Fitting a nanobody to an Imm33-like domain

A binder at this site has to settle against strands and loops that mix aromatic and aliphatic side chains with charged ones. The chemical problem is to cover the nonpolar surface while leaving the polar groups suitable partners. The target is an Imm33-like domain-containing protein from Paraburkholderia, possibly just one domain of it, and the binder is a nanobody of 114 residues. All structures and changes in binding here are computed, and none is measured.

Target sequence: MKNKSDTLEDLQKETCRKYDLSAIAPEGTVAVALDTIGKFPIYGERVALKDGEEVSWFFHCKSFFSKVDSYKSVQTEQLKDILPAASKFLGLPHGSGFVLDAEGNEQVWAIQNGAMGVRVQSHI

Starting binder: QVQLVESGGGLVQVGGSLRLSCVVSGSVSSLELMGWYRQAPGKRREMVADIRDDGDTNYAGSVKGRFTISRDNAKKTSYLQMNNVKPEDTGVYYCRLDSGWVYWGQGTQVTVSS

The two are predicted to dock like this:
């Protein structure tokens, strides 16, 4: 029987491979703007970790107008229950981010070989 | 189509000042969040500052008190005023616009010399 974490890791690798990126395992805790859940678009950003920081992922929905103190810490394993559509992006390297709209269109940006790359995948 | 064009980068002496500009061209539905990021050689890109359409600002701790972000909505432009620059401020500076999608500029080099 396949462990849920093994299956999610495979999905994350597939997503990263789609954008020519190598997956980097997420930290055990992420930050989520819980008050925004259920809205679109879904935004996720994986910021660079500085000394002493343990959270790199920040997620919110719809245009974010609140500051950092709107974010709440959640276990990364809980993201599949809170924001299932975002879980496939968890392997994106630090400095990356994504936007996912209600129609399934997505945008990913990432640093590749020291340069910014932006990729958009549209259903339109 | 939307384009972000940075200008104002260059060589600046330690303790000096530099002002970066980013002009948004093309049709966007809104100018919700305008920001500046930077990437030093061998390091990952980091947020420097951003400014919301209501004027609310956010700064990285390493630049707080030295850098100021501002925006001119009529010109669809954001500005990053860099004062008292340090060698660690060296890098490529990217402007960013969040307007439904996220848009990035191509970057402008800032080099702080001693």
């Amino acid at each position: 029987m396949k462990n849920k974490s093994d299956t999610l890791e495979d999905l994350q690798k597939e997503t990263c491979r789609k954008y020519d990126l190598s997956a980097i395992a997420p930290e055990g805790t992420v930050a989520v703007a819980l008050d925004t859940i259920g809205k679109f678009p879904i935004y996720g950003e994986r910021v660079a970790l500085k000394d002493g920081e343990e959270v790199s992922w920040f997620f919110h929905c719809k245009s974010f107008f609140s500051k950092v103190d709107s974010y709440k810490s959640v276990q990364t394993e809980q993201l599949k229950d809170i924001l299932p559509a975002a879980s496939k992006f968890l392997g994106l390297p630090h400095g990356s981010g994504f936007v996912l709209d209600a129609e399934g269109n997505e945008q990913v940006w990432a640093i590749q070989n020291g340069a910014m790359g932006v990729r958009v995948q549209s259903h339109i | 189509q939307v384009q972000l064009v940075e200008s104002g980068g260059g060589l600046v002496q330690v303790g000096g000042s530099l002002r970066l500009s980013c002009v948004v061209s093309g049709s966007v539905s809104s100018l919700e969040l305008m920001g500046w990021y930077r990437q030093a050689p061998g390091k990952r890109r980091e947020m420097v500052a951003d400014i919301r359409d209501d004027g609310d600002t956010n700064y990285a701790g390493s630049v707080k008190g030295r850098f100021t972000i501002s925006r001119d909505n009529a010109k669809k432009t954001s500005y990053l005023q860099m004062n008292n620059v340090k060698p660690e401020d060296t890098g490529v500076y990217y402007c960013r616009l969040d307007s439904g999608w996220v848009y990035w500029g191509q970057g402008t080099q800032v080099t702080v010399s001693s």

Numbering is sequential along each chain and follows no antibody scheme. Each step edits the running best, which at first is the starting binder, and is compared with it. Edits always refer to the binder.

Is R52H+R96F predicted to bind less well than the running best? R52 in CDR2 rests against target F65, and R96 in CDR3 forms a salt bridge with target E45. Yes, far less well, by prediction. The variant finds no reliable placement on the target. Phenylalanine cannot replace a charge pair, which may explain the loss, but the two edits cannot be separated.

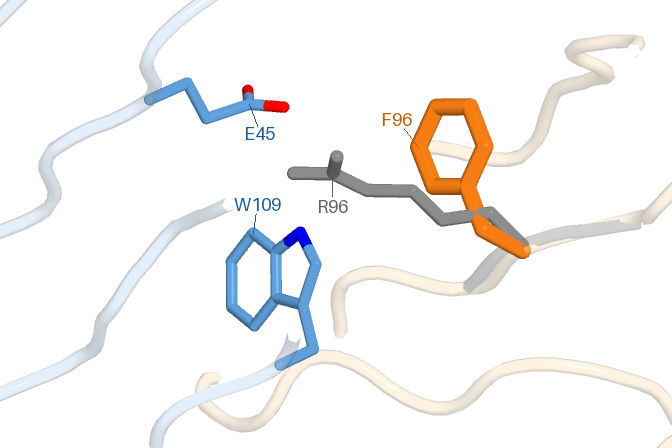
R96F is shown near target E45 and W109, with the variant laid onto the earlier design's pose, the old side chain gray, the new one orange and target residues blue. These views use one predicted model apiece and draw its polar contacts as dashes; the text follows the consensus of the predictions, so the two can differ.

Is D56T+G100D worth making? D56 in CDR2 has no lasting contact, while G100 in CDR3 makes a backbone hydrogen bond to target Y43. Probably not, as binding is predicted to fall. The binder shifts, and its D100 only grazes target P41, without the Y43 bond. T56 remains free, while binder R44 and R52 gain contacts with target I111 and F64, respectively. An acid may be unwelcome at 100, though it is not tested alone here.

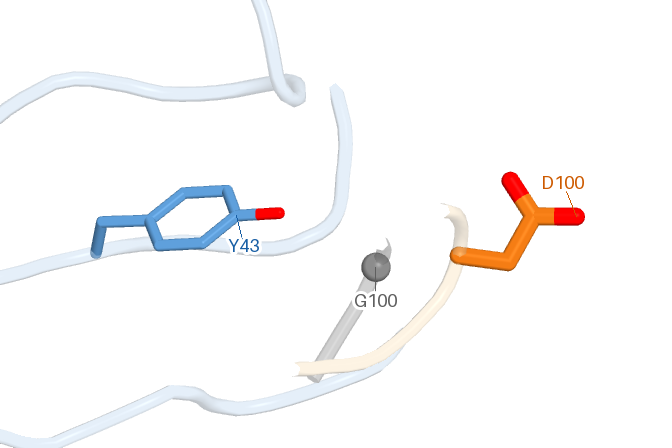
G100D is shown with target Y43.

Where does G100K land relative to the running best? The glycine offers only its backbone bond to target Y43. The variant lands above it in predicted binding and becomes the running best. Lysine keeps that bond, lies against target P41 and D101, and forms a salt bridge with D101. Binder R52 moves from target F65 to S66, and binder V102 loses touch with target Y43. The gain likely comes from adding a complementary charge while preserving the backbone pairing.

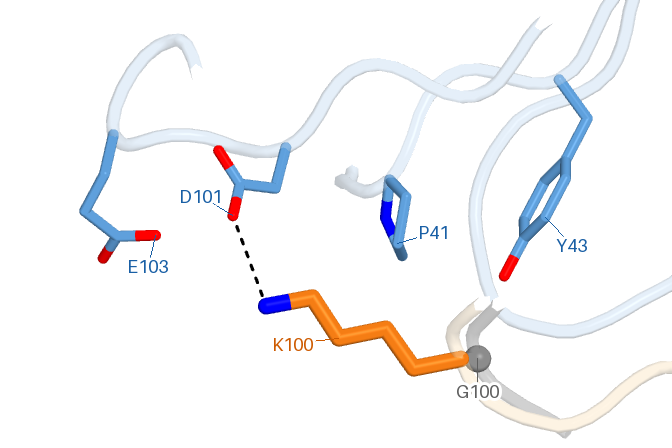
G100K is shown with target P41, Y43, D101 and E103.

Would D53M+R96Y+V102L weaken predicted binding? D53 in CDR2 has no regular partner, R96 pairs with target E45, and V102 in CDR3 touches target W109 and bonds through its backbone to target Q107. Yes, a large loss is predicted. No dependable pose emerges. The missing positive charge at 96 and the different branching of leucine at 102 are both plausible causes.

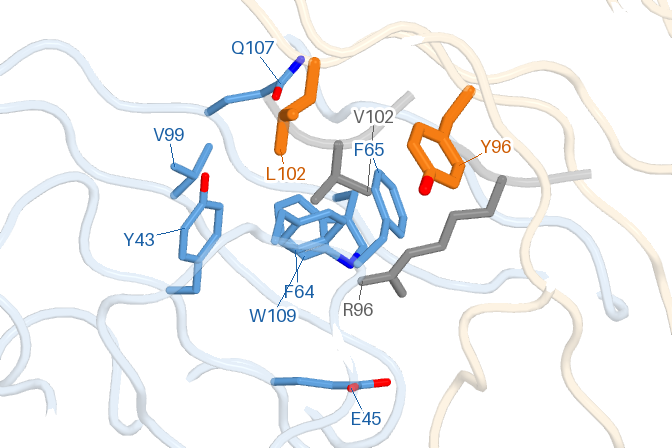
V102L and R96Y are shown with target residues including Y43, E45, Q107 and W109.

Is V102A worth trying on its own? The valine sits against target W109, with its backbone bonded to target Q107. Probably not, since predicted binding drops sharply. The variant has no well-defined position on the target. Alanine could still make the backbone bond, so the valine's nonpolar bulk, or its preference for an extended backbone, seems to matter.

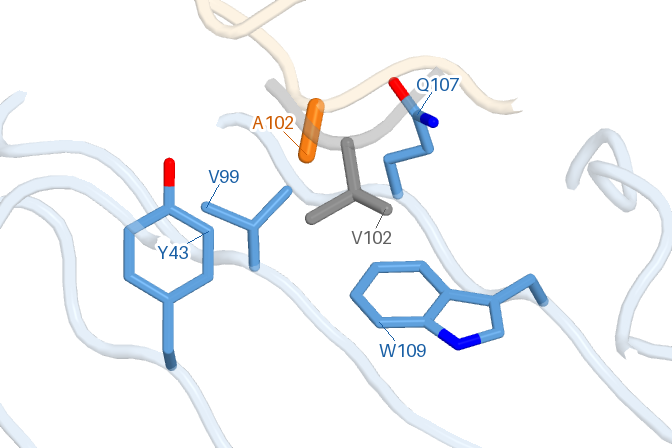
V102A is shown with target Y43, V99, Q107 and W109.

Where does D98N+V102I land? D98 in CDR3 has no persistent contact, and V102 still meets target W109 and Q107. It lands above the running best in predicted binding, and both edits are carried forward. I102 keeps those contacts and also reaches target Y43, while N98 has no settled partner. Binder R52 lets go of target S66, and binder W104 of target V118. Isoleucine's extra carbon may fill the space between the aromatic rings better, though removing the charge at 98 could also help.

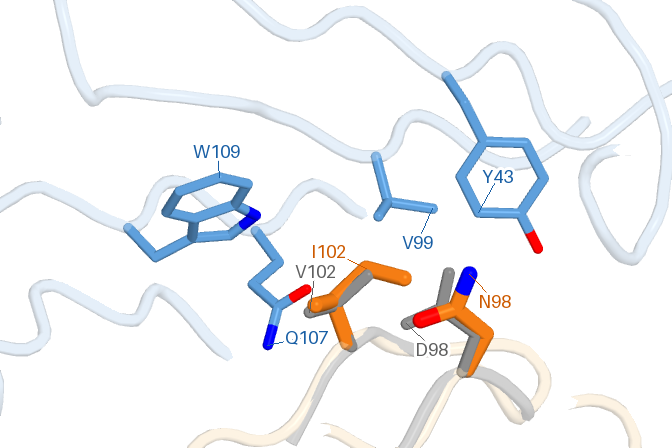
V102I and D98N are shown with target Y43, V99, Q107 and W109.

Would S99E+I102V be expected to bind less well? In the running best, S99 in CDR3 makes a backbone hydrogen bond to target Y43, and I102 touches target Y43 and W109. Yes, weaker binding is predicted. E99 only brushes Y43, and V102 trades Y43 for target V99 while keeping W109 and the backbone bond to target Q107. Both edits loosen the hold on Y43, so either could be responsible.

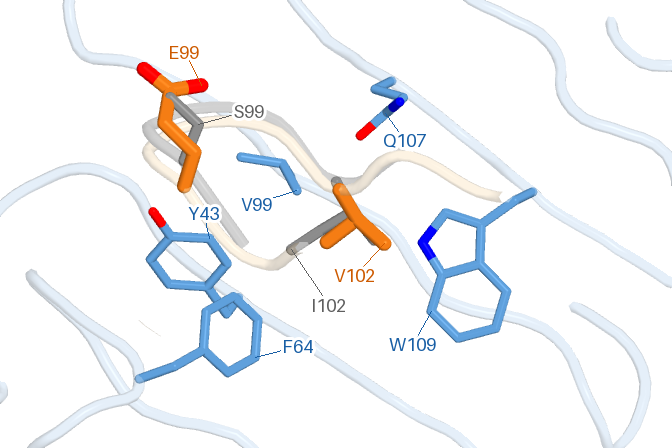
I102V and S99E are shown with target Y43, F64, V99, Q107 and W109.

Is I102S a worthwhile edit? The isoleucine lies against the rings of target Y43 and W109. Probably not, for predicted binding falls steeply. The complex cannot be modelled with confidence. A small polar side chain would cover little of those rings, which fits the result with alanine.

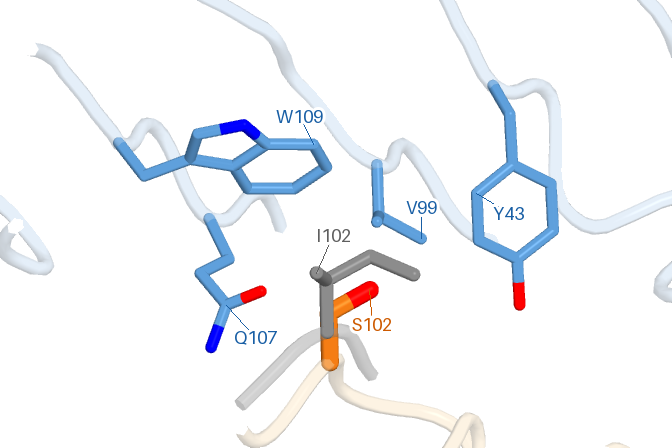
I102S is shown with target Y43, V99, Q107 and W109.

Where does L33S+I102P fall relative to the running best? L33 in CDR1 skims target F65, and I102 combines its aromatic contacts with a backbone bond to target Q107. It falls far below in predicted binding. No trustworthy pose is found. Proline lacks an amide hydrogen and restricts the backbone, so it may disrupt the pairing with Q107, although L33S may share the blame.

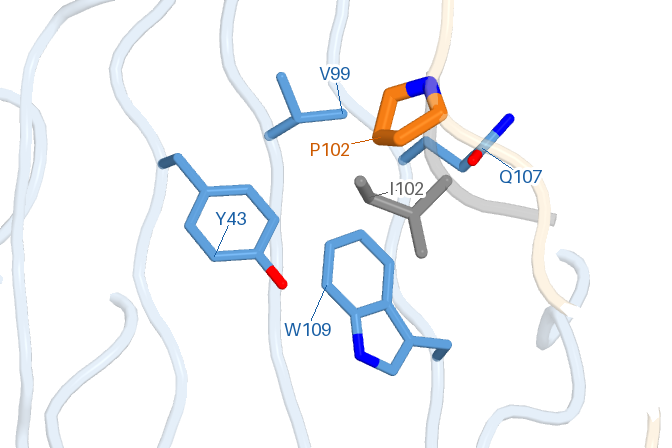
I102P is shown with target Y43, V99, Q107 and W109.

Would S30N weaken computed binding? S30 in CDR1 makes no sustained contact with the target. No, the variant is predicted to bind about as well, and the running best stays. N30 is equally unengaged, as might be expected of a polar swap away from the interface. Binder R45 loses contact with target M116, at no evident cost.

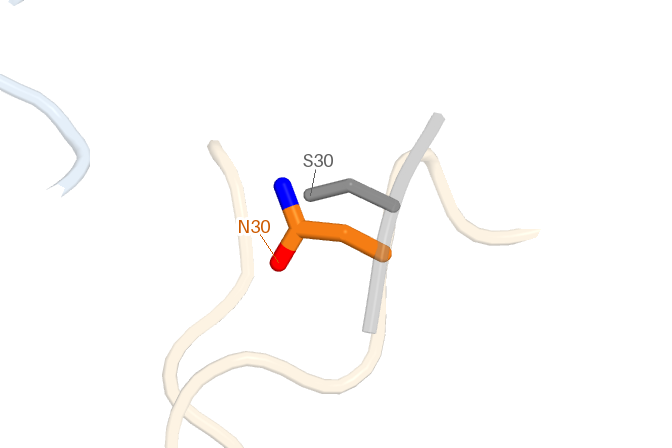
S30N is shown, with no target residue close enough to be drawn.

Is T57Y+Y103E worth making? T57 in CDR2 lightly touches target K67, and Y103 in CDR3 has no steady partner. Probably not, as a decline in binding is predicted. Y57 holds no contact, and E103 merely grazes target Q107 and R119, without forming a salt bridge. Such faint contacts do little to explain the loss.

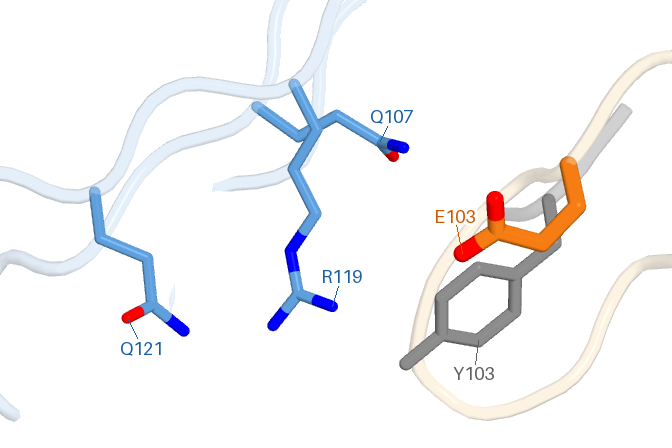
Y103E is shown with target Q107, R119 and Q121.

Where does R96L+I102F+Y103F land? R96 pairs with target E45, I102 meets target Y43, W109 and Q107, and Y103 has no firm contact. It lands far below the running best in predicted binding. The variant has no convincing placement. Leucine cannot form the salt bridge and phenylalanine may crowd the site at 102, but no edit can be singled out.

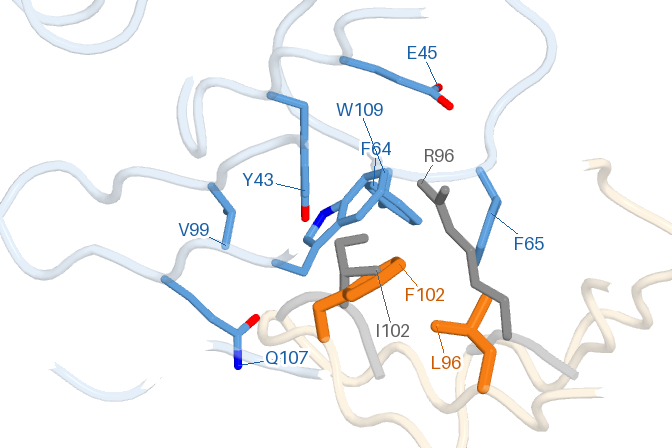
I102F and R96L are shown with target residues including Y43, E45, Q107 and W109.

Is D56Y+I102N predicted to bind less well? In the running best, D56 now forms a salt bridge with target K67, and I102 rests against target Y43 and W109. Yes, much less well, according to the prediction. The pose becomes uncertain. A polar amide probably suits the aromatic site poorly, as serine seems to, and the charge at 56 is removed too.

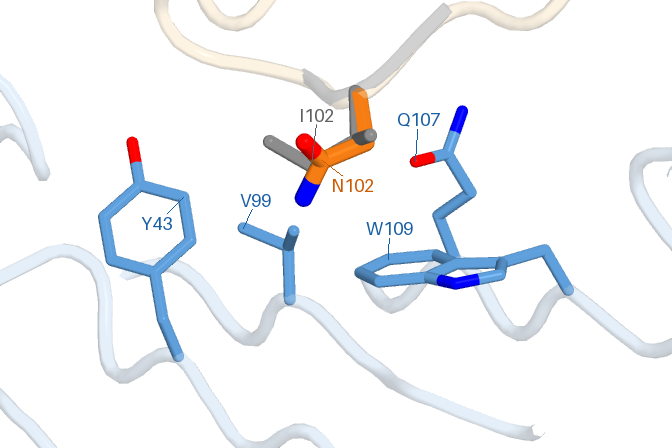
I102N is shown with target Y43, V99, Q107 and W109.

Is R96N worth trying alone? The arginine supplies a salt bridge to target E45. Probably not, since a large fall in binding is predicted. No reliable complex results. This step isolates position 96, and since aromatic, aliphatic and polar replacements all accompany large losses, the long, positively charged side chain is probably what counts.

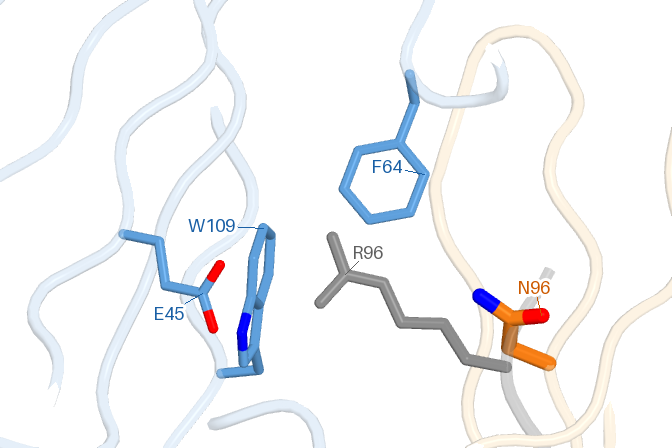
R96N is shown with target E45, F64 and W109.

Where does Y103T land? The tyrosine has no consistent contact with the target. The variant lands below the running best in predicted binding. T103 also finds no partner. Binder R45 loses target M116, but that happened harmlessly with S30N, so the contacts leave this result unexplained. The tyrosine may help support the shape of CDR3.

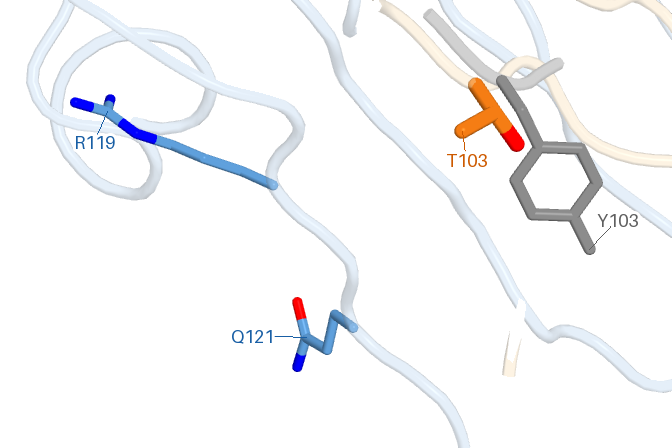
Y103T is shown with target R119 and Q121.

Would K100E weaken modelled binding? K100 touches target P41, forms a salt bridge with target D101 and bonds through its backbone to target Y43. Yes, greatly, by prediction. Glutamate retains only the backbone bond. It likely suffers both from losing the bridge and from bringing a negative charge toward D101, consistent with the earlier variant carrying aspartate here.

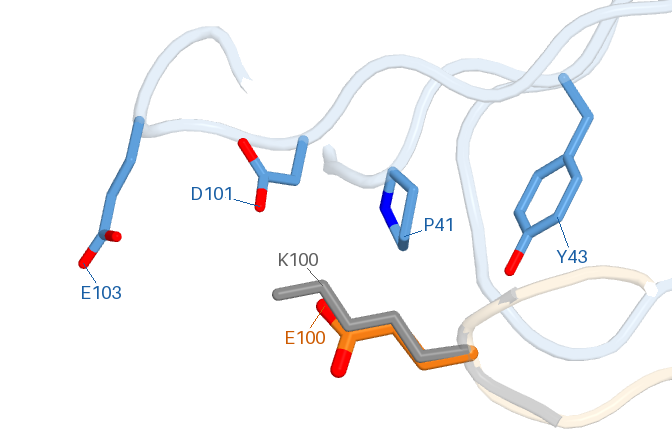
K100E is shown with target P41, Y43, D101 and E103.

Is K100R+I102V worth making? K100 engages target P41, Y43 and D101, while I102 engages target Y43, W109 and Q107. Probably not, as predicted binding is much weaker. R100 keeps P41 and the Y43 backbone bond but makes no bridge to D101, and V102 again exchanges Y43 for target V99. Positive charge alone may be insufficient at 100 without lysine's geometry, though the valine may account for part of the loss.

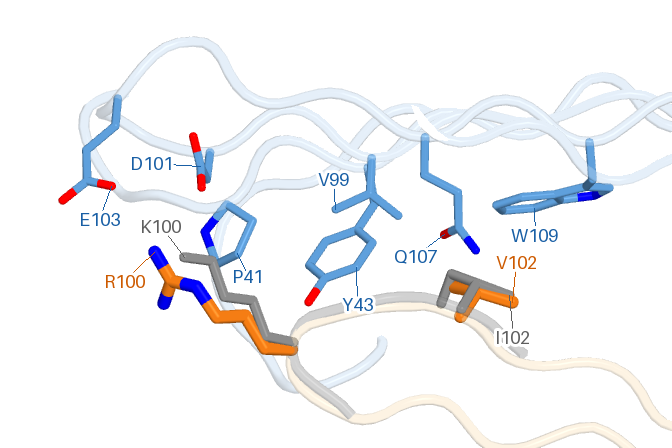
I102V and K100R are shown with target residues including P41, Y43, D101 and W109.

Where does D56E+W101L land? D56 pairs with target K67, and the binder's W101 in CDR3 spreads across target V99, D101, N105, E106 and Q107. It lands far below the running best in predicted binding. Its position on the target is unresolved. Leucine cannot cover the area of an indole ring, making it the likelier cause, since D56E preserves the charge, but neither edit is tested alone.

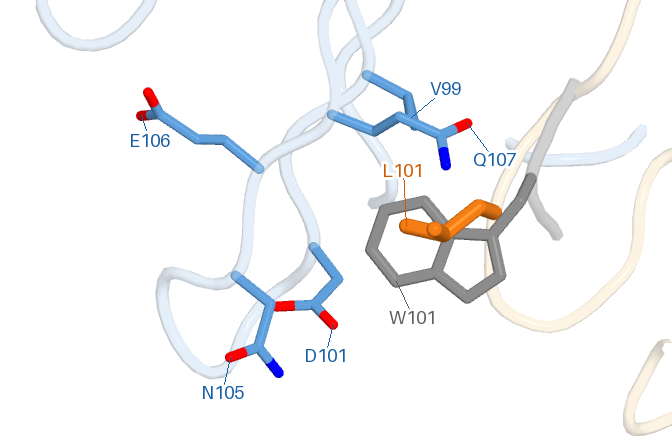
W101L is shown with target V99, D101, N105, E106 and Q107.

Would L33E+D56T+N58D be expected to bind less well? L33 just reaches target F65, D56 pairs with target K67, and N58 in CDR2 has no stable contact. No, it is predicted to bind better, and it becomes the running best. E33 lies against F65 and hydrogen-bonds to target S66, including its backbone. T56 gives up the salt bridge, and D58 only brushes K67. Binder N98 gains hydrogen bonds to S66 and the backbone of target F64, binder Y94 gains target I111, and binder R45 loses target M116. A firmer hold on the target's F64 to S66 loop plausibly explains the gain, but the credit belongs to the edits together.

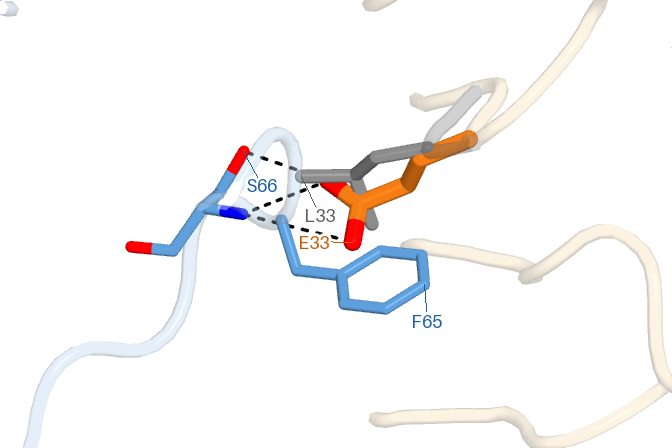
L33E is shown with target F65 and S66.

The best design overall carries L33E+D56T+N58D+D98N+G100K+V102I. It is predicted to bind far better than the starting binder, and its interface is modelled with confidence.

Final binder: QVQLVESGGGLVQVGGSLRLSCVVSGSVSSLEEMGWYRQAPGKRREMVADIRDDGTTDYAGSVKGRFTISRDNAKKTSYLQMNNVKPEDTGVYYCRLNSKWIYWGQGTQVTVSS

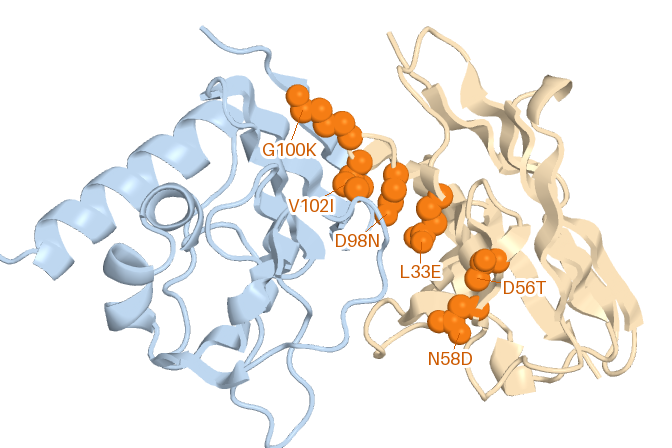
The whole final complex is shown with the target pale blue, the binder pale orange and side chains that differ from the start as orange spheres.

The predictions favor a binder whose CDR3 carries the interface, with backbone bonds to target Y43 and Q107. They favor arginine at binder position 96 for target E45, lysine at 100 for target D101, and a branched nonpolar side chain at 102 against target Y43 and W109, with isoleucine in the best designs. The broad ring of binder W101 appears worth keeping, as does binder Y103 despite its lack of contacts. Around this core, binder E33 and N98 offer hydrogen bonds to the target's F64 to S66 loop. Framework residues R44, R45, Y94 and W104 extend the modelled interface, though none is varied here.

The predictions argue against neutral replacements at binder position 96, acids at 100, and small or polar residues at 102. Arginine at 100, leucine at 101, and leucine, phenylalanine or proline at 102 also fare poorly, but are tested only in combination with other edits. Position 30 tolerates a polar swap, and the salt bridge from 56 can be given up when accompanied by the edits at 33 and 58.